Client: My target is a bacterial HicB family protein, possibly a single domain of it. The site spans a helix, neighboring strands and loops, and the binder is a nanobody.

Target: MDVNKYTYKVFWSEEDQEYVATVAEFPSLSWLASDRQKAESGLLHLVAEVIEDLEQNGEKAPVPLG

Starting nanobody: EVQLVESGGGLVQPGGSLRLSCAASGRTFGIAAMGWFRQAPGQEREFVALITLRGGRTDYSDSAKGRFTISRDNAKNTVYLQMNSLKPEDTGVYFCAAQDYRGLGKYYWGQGTQVTVSS

Backbone model:
């Protein structure tokens, strides 16, 4: 299970005054944190949890875009 | 689909405490994370706290750190926000959010619960 192959972006949100991490393959998932590294790690943790759950239920995970 | 219902808001004096609850119902199996956001009148919605479904990882806005605690009761599909040392600046409508990665893959919002911190 290599969630690092997905496409991640991190940006500063003026609305939320937080860094926001997103992942292209899961458009509804995001993680907000006060610094960039925490936003990235939080999103990676969230995606890893989701992939584990999909695999335990015999469901396909999205194919990495790149 | 998922419905989120917030509760626990109210009027409280500065320095006081409130505990907000957000109960998720419907197709909750696909929820990966839940969190709290707030909006004061005339202002944009701002982030307060997030928690993940399985691992319980949390993160907080700077304004919430040290005063607010997000927690989760998986058996009840409910998240909580314990708010301590409340300040007038915490006044606003508090919205629960849920990130669903199954079905339509939607980001869900509750209708909000009002928190007013005033002497």
């Amino acid at each position: 299970m290599d969630v690092n192959k997905y496409t991640y972006k991190v940006f500063w949100s003026e609305e939320d005054q937080e860094y926001v991490a997103t992942v292209a393959e899961f458009p509804s998932l995001s993680w907000l944190a006060s610094d960039r590294q925490k936003a990235e790690s939080g999103l990676l943790h969230l995606v890893a949890e989701v992939i584990e759950d999909l695999e335990q239920n015999g469901e396909k995970a999205p194919v990495p875009l790149g | 689909e998922v419905q989120l219902v917030e509760s626990g808001g109210g009027l409280v004096q500065p320095g006081g405490s409130l505990r907000l609850s957000c109960a998720a119902s419907g197709r909750t199996f696909g929820i990966a994370a839940m969190g709290w956001f707030r909006q004061a009148p005339g202002q944009e919605r701002e982030f307060v706290a997030l928690i993940t479904l399985r691992g319980g990882r949390t993160d907080y806005s700077d304004s919430a750190k040290g005063r607010f605690t997000i927690s989760r009761d998986n058996a009840k599909n409910t998240v909580y926000l314990q708010m301590n040392s409340l300040k007038p600046e915490d006044t606003g409508v508090y919205f629960c959010a849920a990130q669903d990665y199954r079905g339509l893959g939607k980001y869900y919002w509750g209708q909000g619960t009002q928190v007013t911190v005033s002497s």

Consultant: All structures and outcomes here are computed, and none has been measured. Numbering runs sequentially along each chain, without an antibody scheme. Changes are always in the nanobody, and each trial builds on the incumbent, the best design so far.

Client: What does R102->K + G105->I do in the CDR3 loop?

Consultant: It is predicted to improve binding and becomes the incumbent. Arginine pairs with target D53 and E59, while lysine keeps only the E59 salt bridge. Isoleucine loses glycine's backbone hydrogen bond to target S28, and binder Y101 loses its bond to target D53. These losses don't explain the gain.

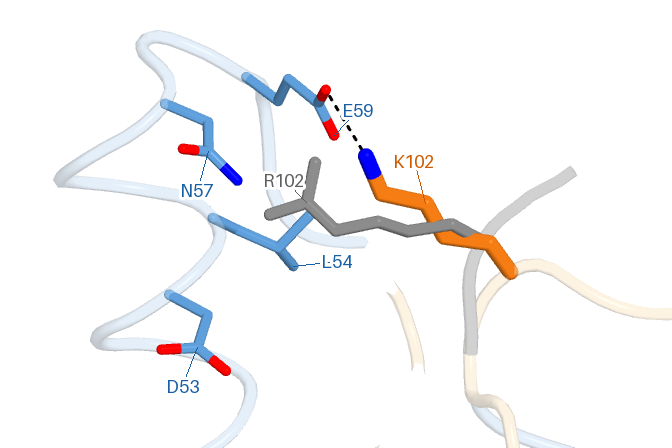
R102->K beside target D53, L54, N57 and E59, with the old side chain gray, the new orange and target residues blue. Here and below, any dashes link polar atoms that lie close in one sampled model; only those that persist from model to model count as bonds in the text.

Client: And D100->H, in the same loop?

Consultant: That ranks far lower. The aspartate hydrogen-bonds through its backbone to target S28, and with histidine no reliable complex emerges. The small, acidic side chain may help shape CDR3.

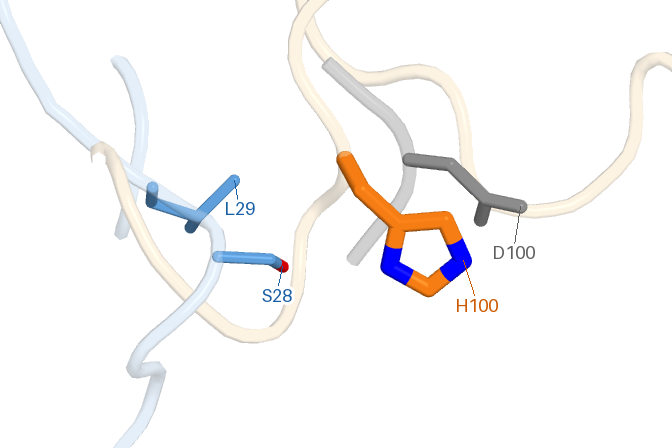
D100->H overlaid on the earlier pose, near target S28 and L29.

Client: What about G55->N + D100->H, adding a CDR2 change?

Consultant: It is predicted to impair binding severely. The glycine's backbone bonds to target E49, but the variant's placement is uncertain. Since D100->H does similar damage alone, this says little about asparagine.

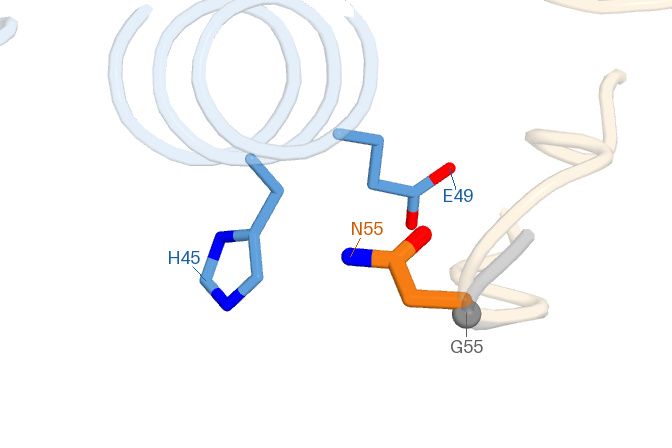
G55->N overlaid on the earlier pose, near target H45 and E49.

Client: How does L53->Y + T58->N + D59->P + D100->N fare?

Consultant: Far lower in rank, with no dependable pose. Binder L53 and T58 only graze the target, whereas D59 hydrogen-bonds to target W31. Proline lacks that carboxylate and constrains the backbone, but D100 changes too, so the cause is unresolved.

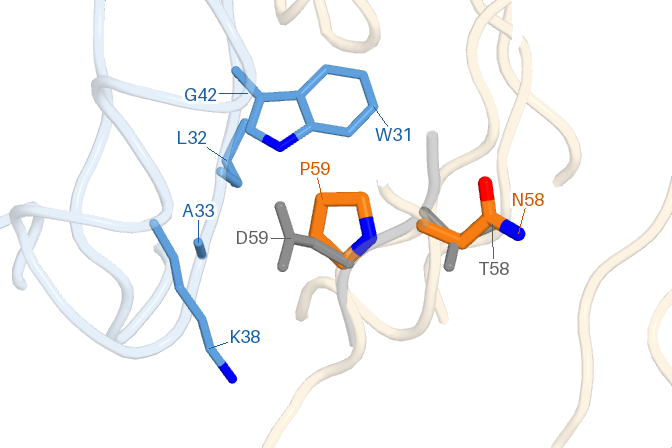
D59->P + T58->N overlaid on the earlier pose, near target W31, L32 and A33.

Client: And R57->H + T58->W, both in CDR2?

Consultant: The pair is predicted to diminish binding. Arginine hydrogen-bonds to target S41, H45 and the K38 backbone; histidine instead rests against target W31, G42 and H45. Tryptophan adds bulk with hardly any contact. The backbone bond to target E49 moves from binder G55 to G56, and binder A33 leaves target L46, suggesting a shifted fit.

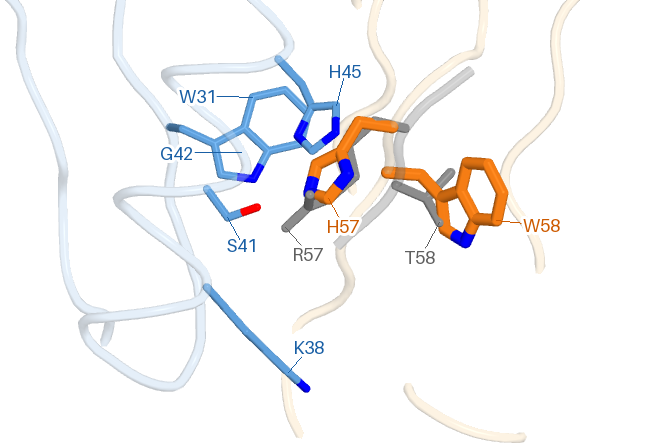
R57->H + T58->W with target W31, K38, S41, G42 and H45.

Client: What happens with T52->F + R57->K?

Consultant: It ranks much lower, and cannot be placed with confidence. Binder T52 nestles against target W31, L46 and E49, hydrogen-bonding to the last. Phenylalanine lacks the hydroxyl and may be too large, though lysine may also fail to reproduce arginine's bonds.

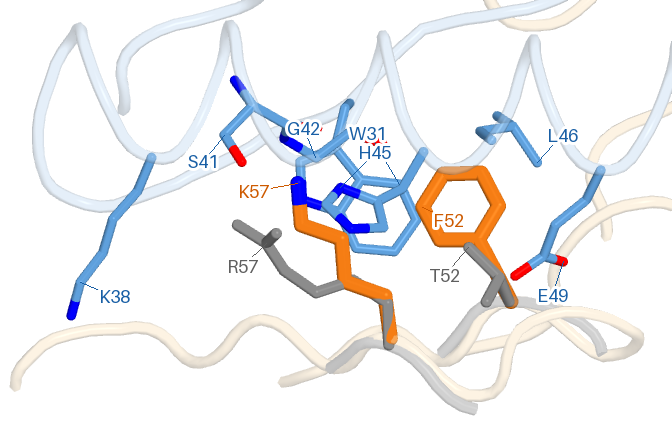
T52->F + R57->K overlaid on the earlier pose, near target W31, H45, L46 and E49.

Client: How about L50->I + G55->Y + G103->D + Y107->N?

Consultant: This set is predicted to impair binding greatly. In the incumbent, L50 lies against target W31 and L32, G103 brushes target S28, and Y107 hydrogen-bonds to target S30. With both loops altered and no trustworthy pose, no single change takes the blame.

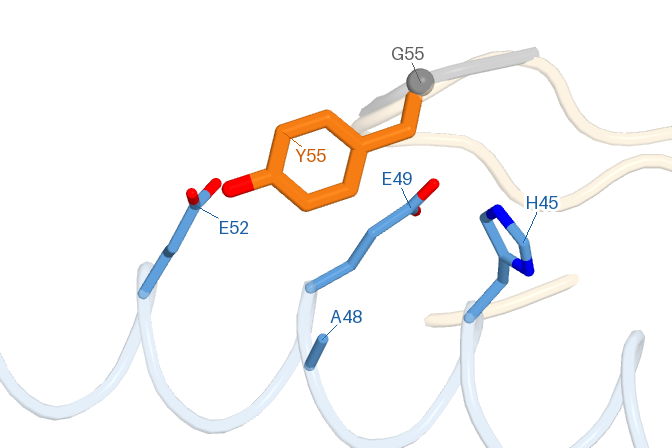
G55->Y overlaid on the earlier pose, near target H45, E49 and E52.

Client: And G103->T alone?

Consultant: It ranks higher and is carried forward. Where glycine only skims target S28, threonine makes a backbone hydrogen bond, and neighboring binder L104 settles against target P27. Threonine is less flexible, so it may steady CDR3 along this target loop.

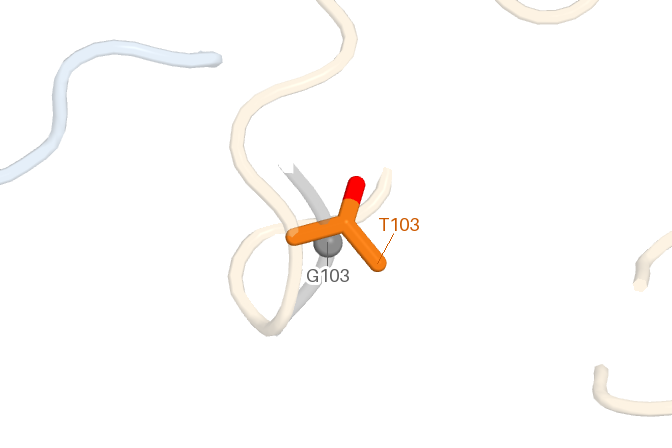
Close-up of G103->T in the nanobody.

Client: What of Q99->L + Y101->W, also in CDR3?

Consultant: That is predicted to diminish binding sharply, leaving no credible pose. Binder Q99 hydrogen-bonds to the target's S30 backbone, which leucine's side chain cannot do. Binder Y101 fits among target L29, V50, D53 and L54, where tryptophan may be too bulky. Either could be responsible.

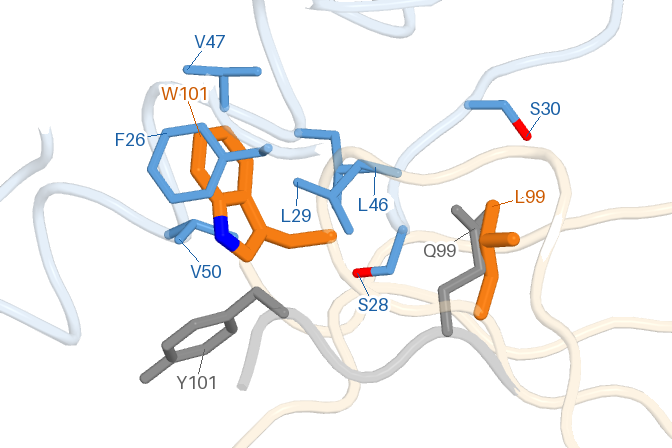
Q99->L + Y101->W overlaid on the earlier pose, near target L29, S30 and V50.

Client: What does K106->G do?

Consultant: The design ranks far lower. This CDR3 lysine hydrogen-bonds to the backbone of target P27. The variant has no reliable pose, but glycine removes the side chain and adds flexibility, plausibly loosening the loop.

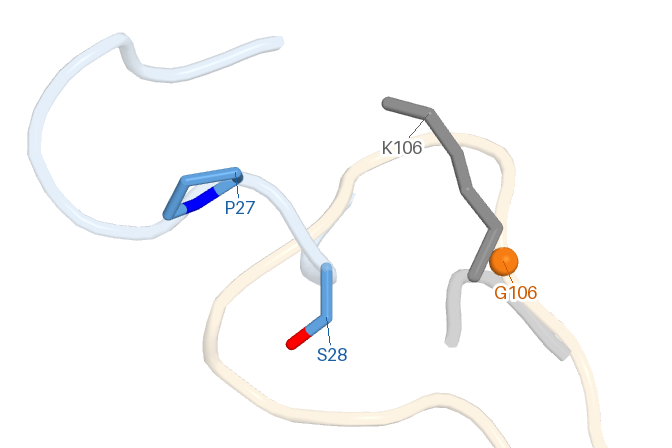
K106->G overlaid on the earlier pose, near target P27 and S28.

Client: And G56->H + T58->Y in CDR2?

Consultant: It is predicted to impair binding. Both positions stay at the interface's fringe. Framework R45 gains salt bridges to target E15 and D16, but binder A33 leaves target L46 and binder G55 loses its bond to target E49. Those losses also accompany R57->H + T58->W, so a large ring at 58 may disturb the fit.

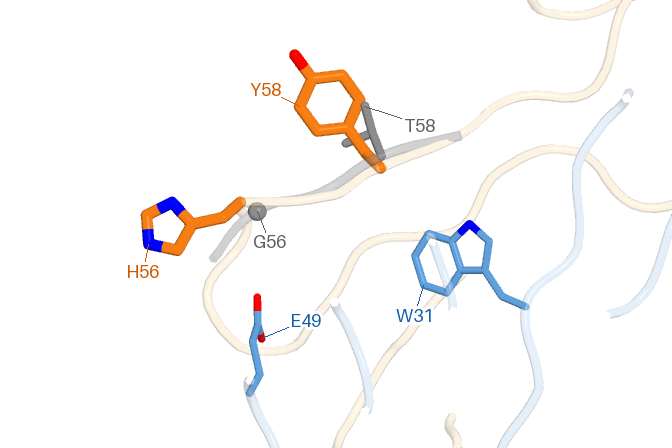
G56->H + T58->Y with target W31 and E49.

Client: How does T58->V + Q99->D compare?

Consultant: It ranks far below the incumbent, with no convincing complex. Binder T58 has little contact, so suspicion falls on Q99: aspartate is shorter, charged, and may miss the target's S30 backbone. The trial doesn't separate them, though.

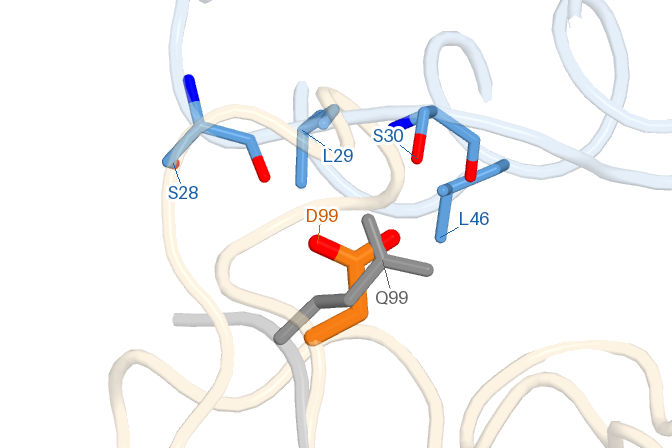
Q99->D overlaid on the earlier pose, near target S28, L29 and S30.

Client: What about R54->Y + R57->Y + Q99->E + Y107->H?

Consultant: Together they are predicted to diminish binding greatly. Tyrosine at 54 still touches target E52 and D53 but forfeits arginine's salt bridges to them. Tyrosine at 57 trades hydrogen bonds for ring contact, glutamate keeps the bond to the target's S30 backbone, and histidine stays marginal. Binder G55 and D59 also lose hydrogen bonds. Removing positive charge beside an acidic helix is one plausible cost.

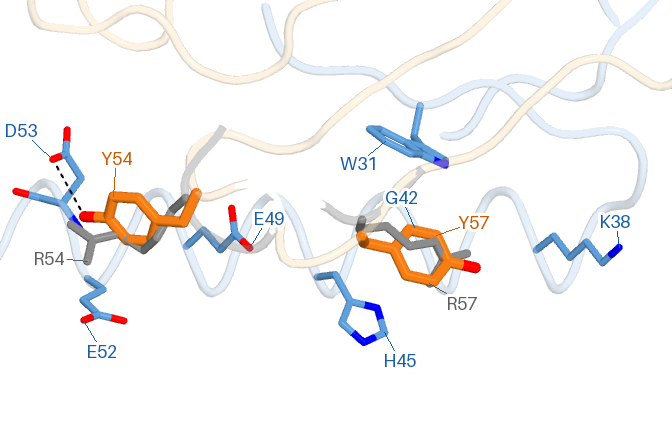
R54->Y + R57->Y with target W31, H45, E49, E52 and D53.

Client: And A32->L, over in CDR1?

Consultant: It ranks much lower. The alanine lightly touches target L46, E49 and V50, and the leucine variant finds no dependable pose. There may be too little room for a larger side chain.

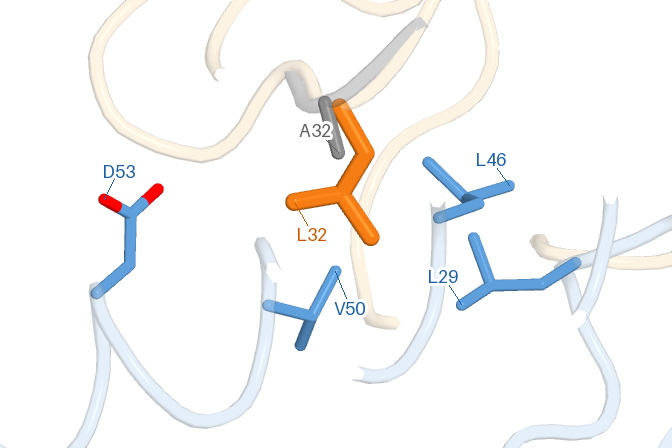
A32->L overlaid on the earlier pose, near target L29, L46, V50 and D53.

Client: What comes of Y107->V, late in CDR3?

Consultant: This change is predicted to impair binding heavily, and the pose becomes uncertain. The incumbent's tyrosine only brushes target S30 and L32, so contacts hardly explain it. Its ring may support the loop in a way short, branched valine cannot.

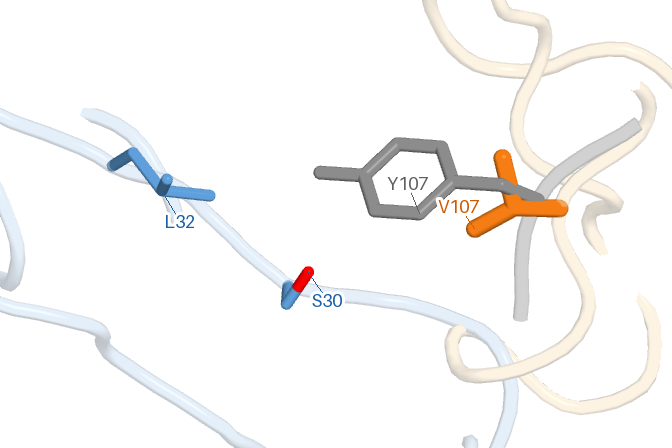
Y107->V overlaid on the earlier pose, near target S30 and L32.

Client: And G55->N + R57->T + Y101->P + I105->L?

Consultant: That ranks far lower, without a reliable placement. Threonine lacks arginine's reach toward target S41 and H45, while proline removes the ring covering target L29, V50 and L54. Binder I105 has little contact to lose, but no change is isolated.

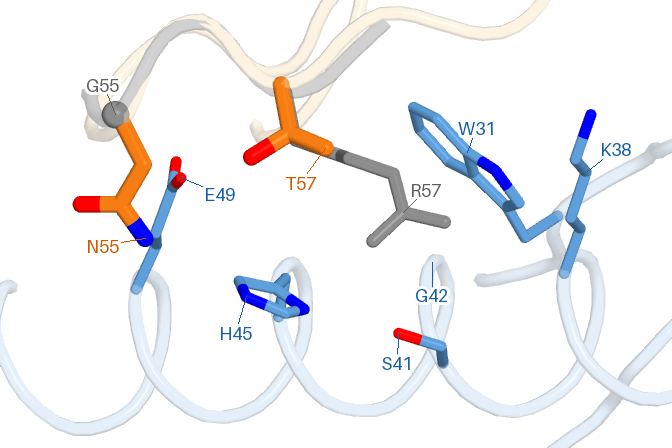
G55->N + R57->T overlaid on the earlier pose, near target W31, S41, H45 and E49.

Client: How about F29->S + I31->V + G55->Y + K106->E?

Consultant: It is predicted to diminish binding severely, and no clear pose emerges. Binder F29 and I31, in CDR1, have no lasting target contact. Glutamate's side chain cannot donate lysine's hydrogen bond to the target's P27 backbone, which fits the K106->G result, though the other changes may contribute.

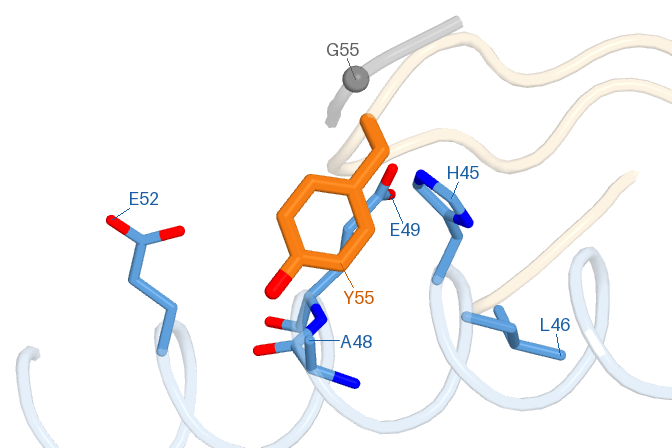
G55->Y overlaid on the earlier pose, near target H45, L46, E49 and E52.

Client: What does L53->M + G55->Y + R57->Y + Y107->F do?

Consultant: This combination is predicted to boost binding and becomes the incumbent. Tyrosine at 55 keeps the backbone bond to target E49, lies against E49 and E52, and hydrogen-bonds to E52. Tyrosine at 57 gives up arginine's hydrogen bonds and covers target W31, G42 and H45. Phenylalanine meets the hydrophobic target L32, while methionine remains peripheral.

The added ring contacts may explain the gain, but the credit belongs to the set. G55->Y and R57->Y each also appear in much lower-ranked designs, so the accompanying changes matter.

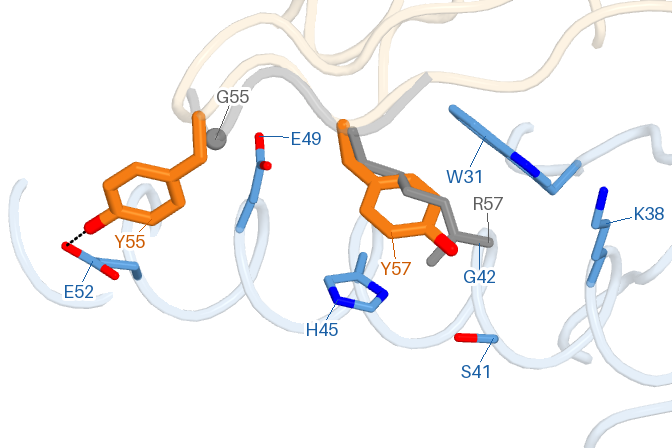
G55->Y + R57->Y with target W31, G42, H45, E49 and E52.

Client: And A33->P + L50->V + Y101->I + L104->F, across all three CDRs?

Consultant: It ranks lower. Proline preserves the contact with target L46, and phenylalanine that with target P27. The smaller valine loses target L32, and isoleucine loses target D53. Binder F107 also leaves target L32, and binder D59 stops hydrogen-bonding to target W31. Looser contact with that strand may outweigh new contacts from binder F29 and Q99.

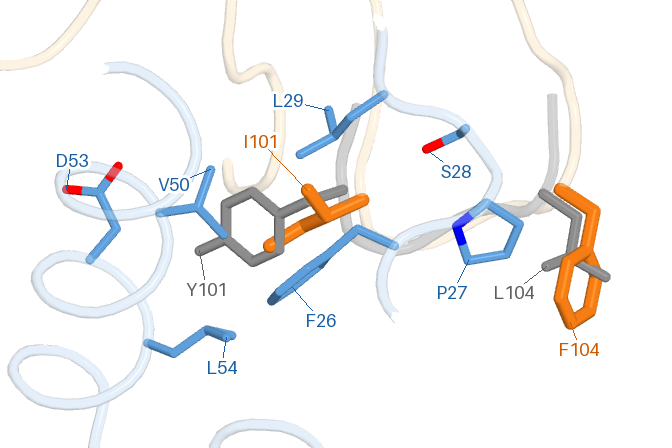
Y101->I + L104->F with target P27, L29, V50, D53 and L54.

Client: Which design is best overall?

Consultant: The one carrying L53->M + G55->Y + R57->Y + R102->K + G103->T + G105->I + Y107->F. It ranks far higher than the start, with a confidently predicted interface.

Its sequence: EVQLVESGGGLVQPGGSLRLSCAASGRTFGIAAMGWFRQAPGQEREFVALITMRYGYTDYSDSAKGRFTISRDNAKNTVYLQMNSLKPEDTGVYFCAAQDYKTLIKFYWGQGTQVTVSS

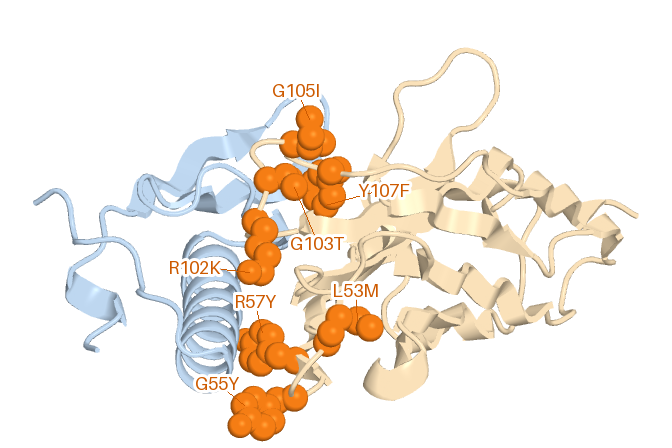
The whole final complex, target pale blue and binder pale orange, with side chains that differ from the start as orange spheres.

Client: So what does this target want from a binder?

Consultant: The predictions favor hydrophobic cover for target W31 and L32, supplied by binder F37, F47, L50, Y57 and F107, with a hydrogen bond from D59. Along the helix's acidic stretch, they favor a small hydroxyl side chain at binder 52, arginine at 54 and tyrosine at 55.

In CDR3, they favor glutamine at 99, aspartate at 100, threonine at 103 and lysine at 106, all hydrogen-bonding along target P27 to S30, often through backbone atoms. Binder Y101 covers the patch around target V50, and K102 pairs with target E59.

The clearest things to avoid, from single changes, are leucine at binder 32, histidine at 100, glycine at 106 and valine at 107. Combined changes argue more tentatively against large rings at 52 or 58, losing the charge at 54, and replacing Q99 or Y101.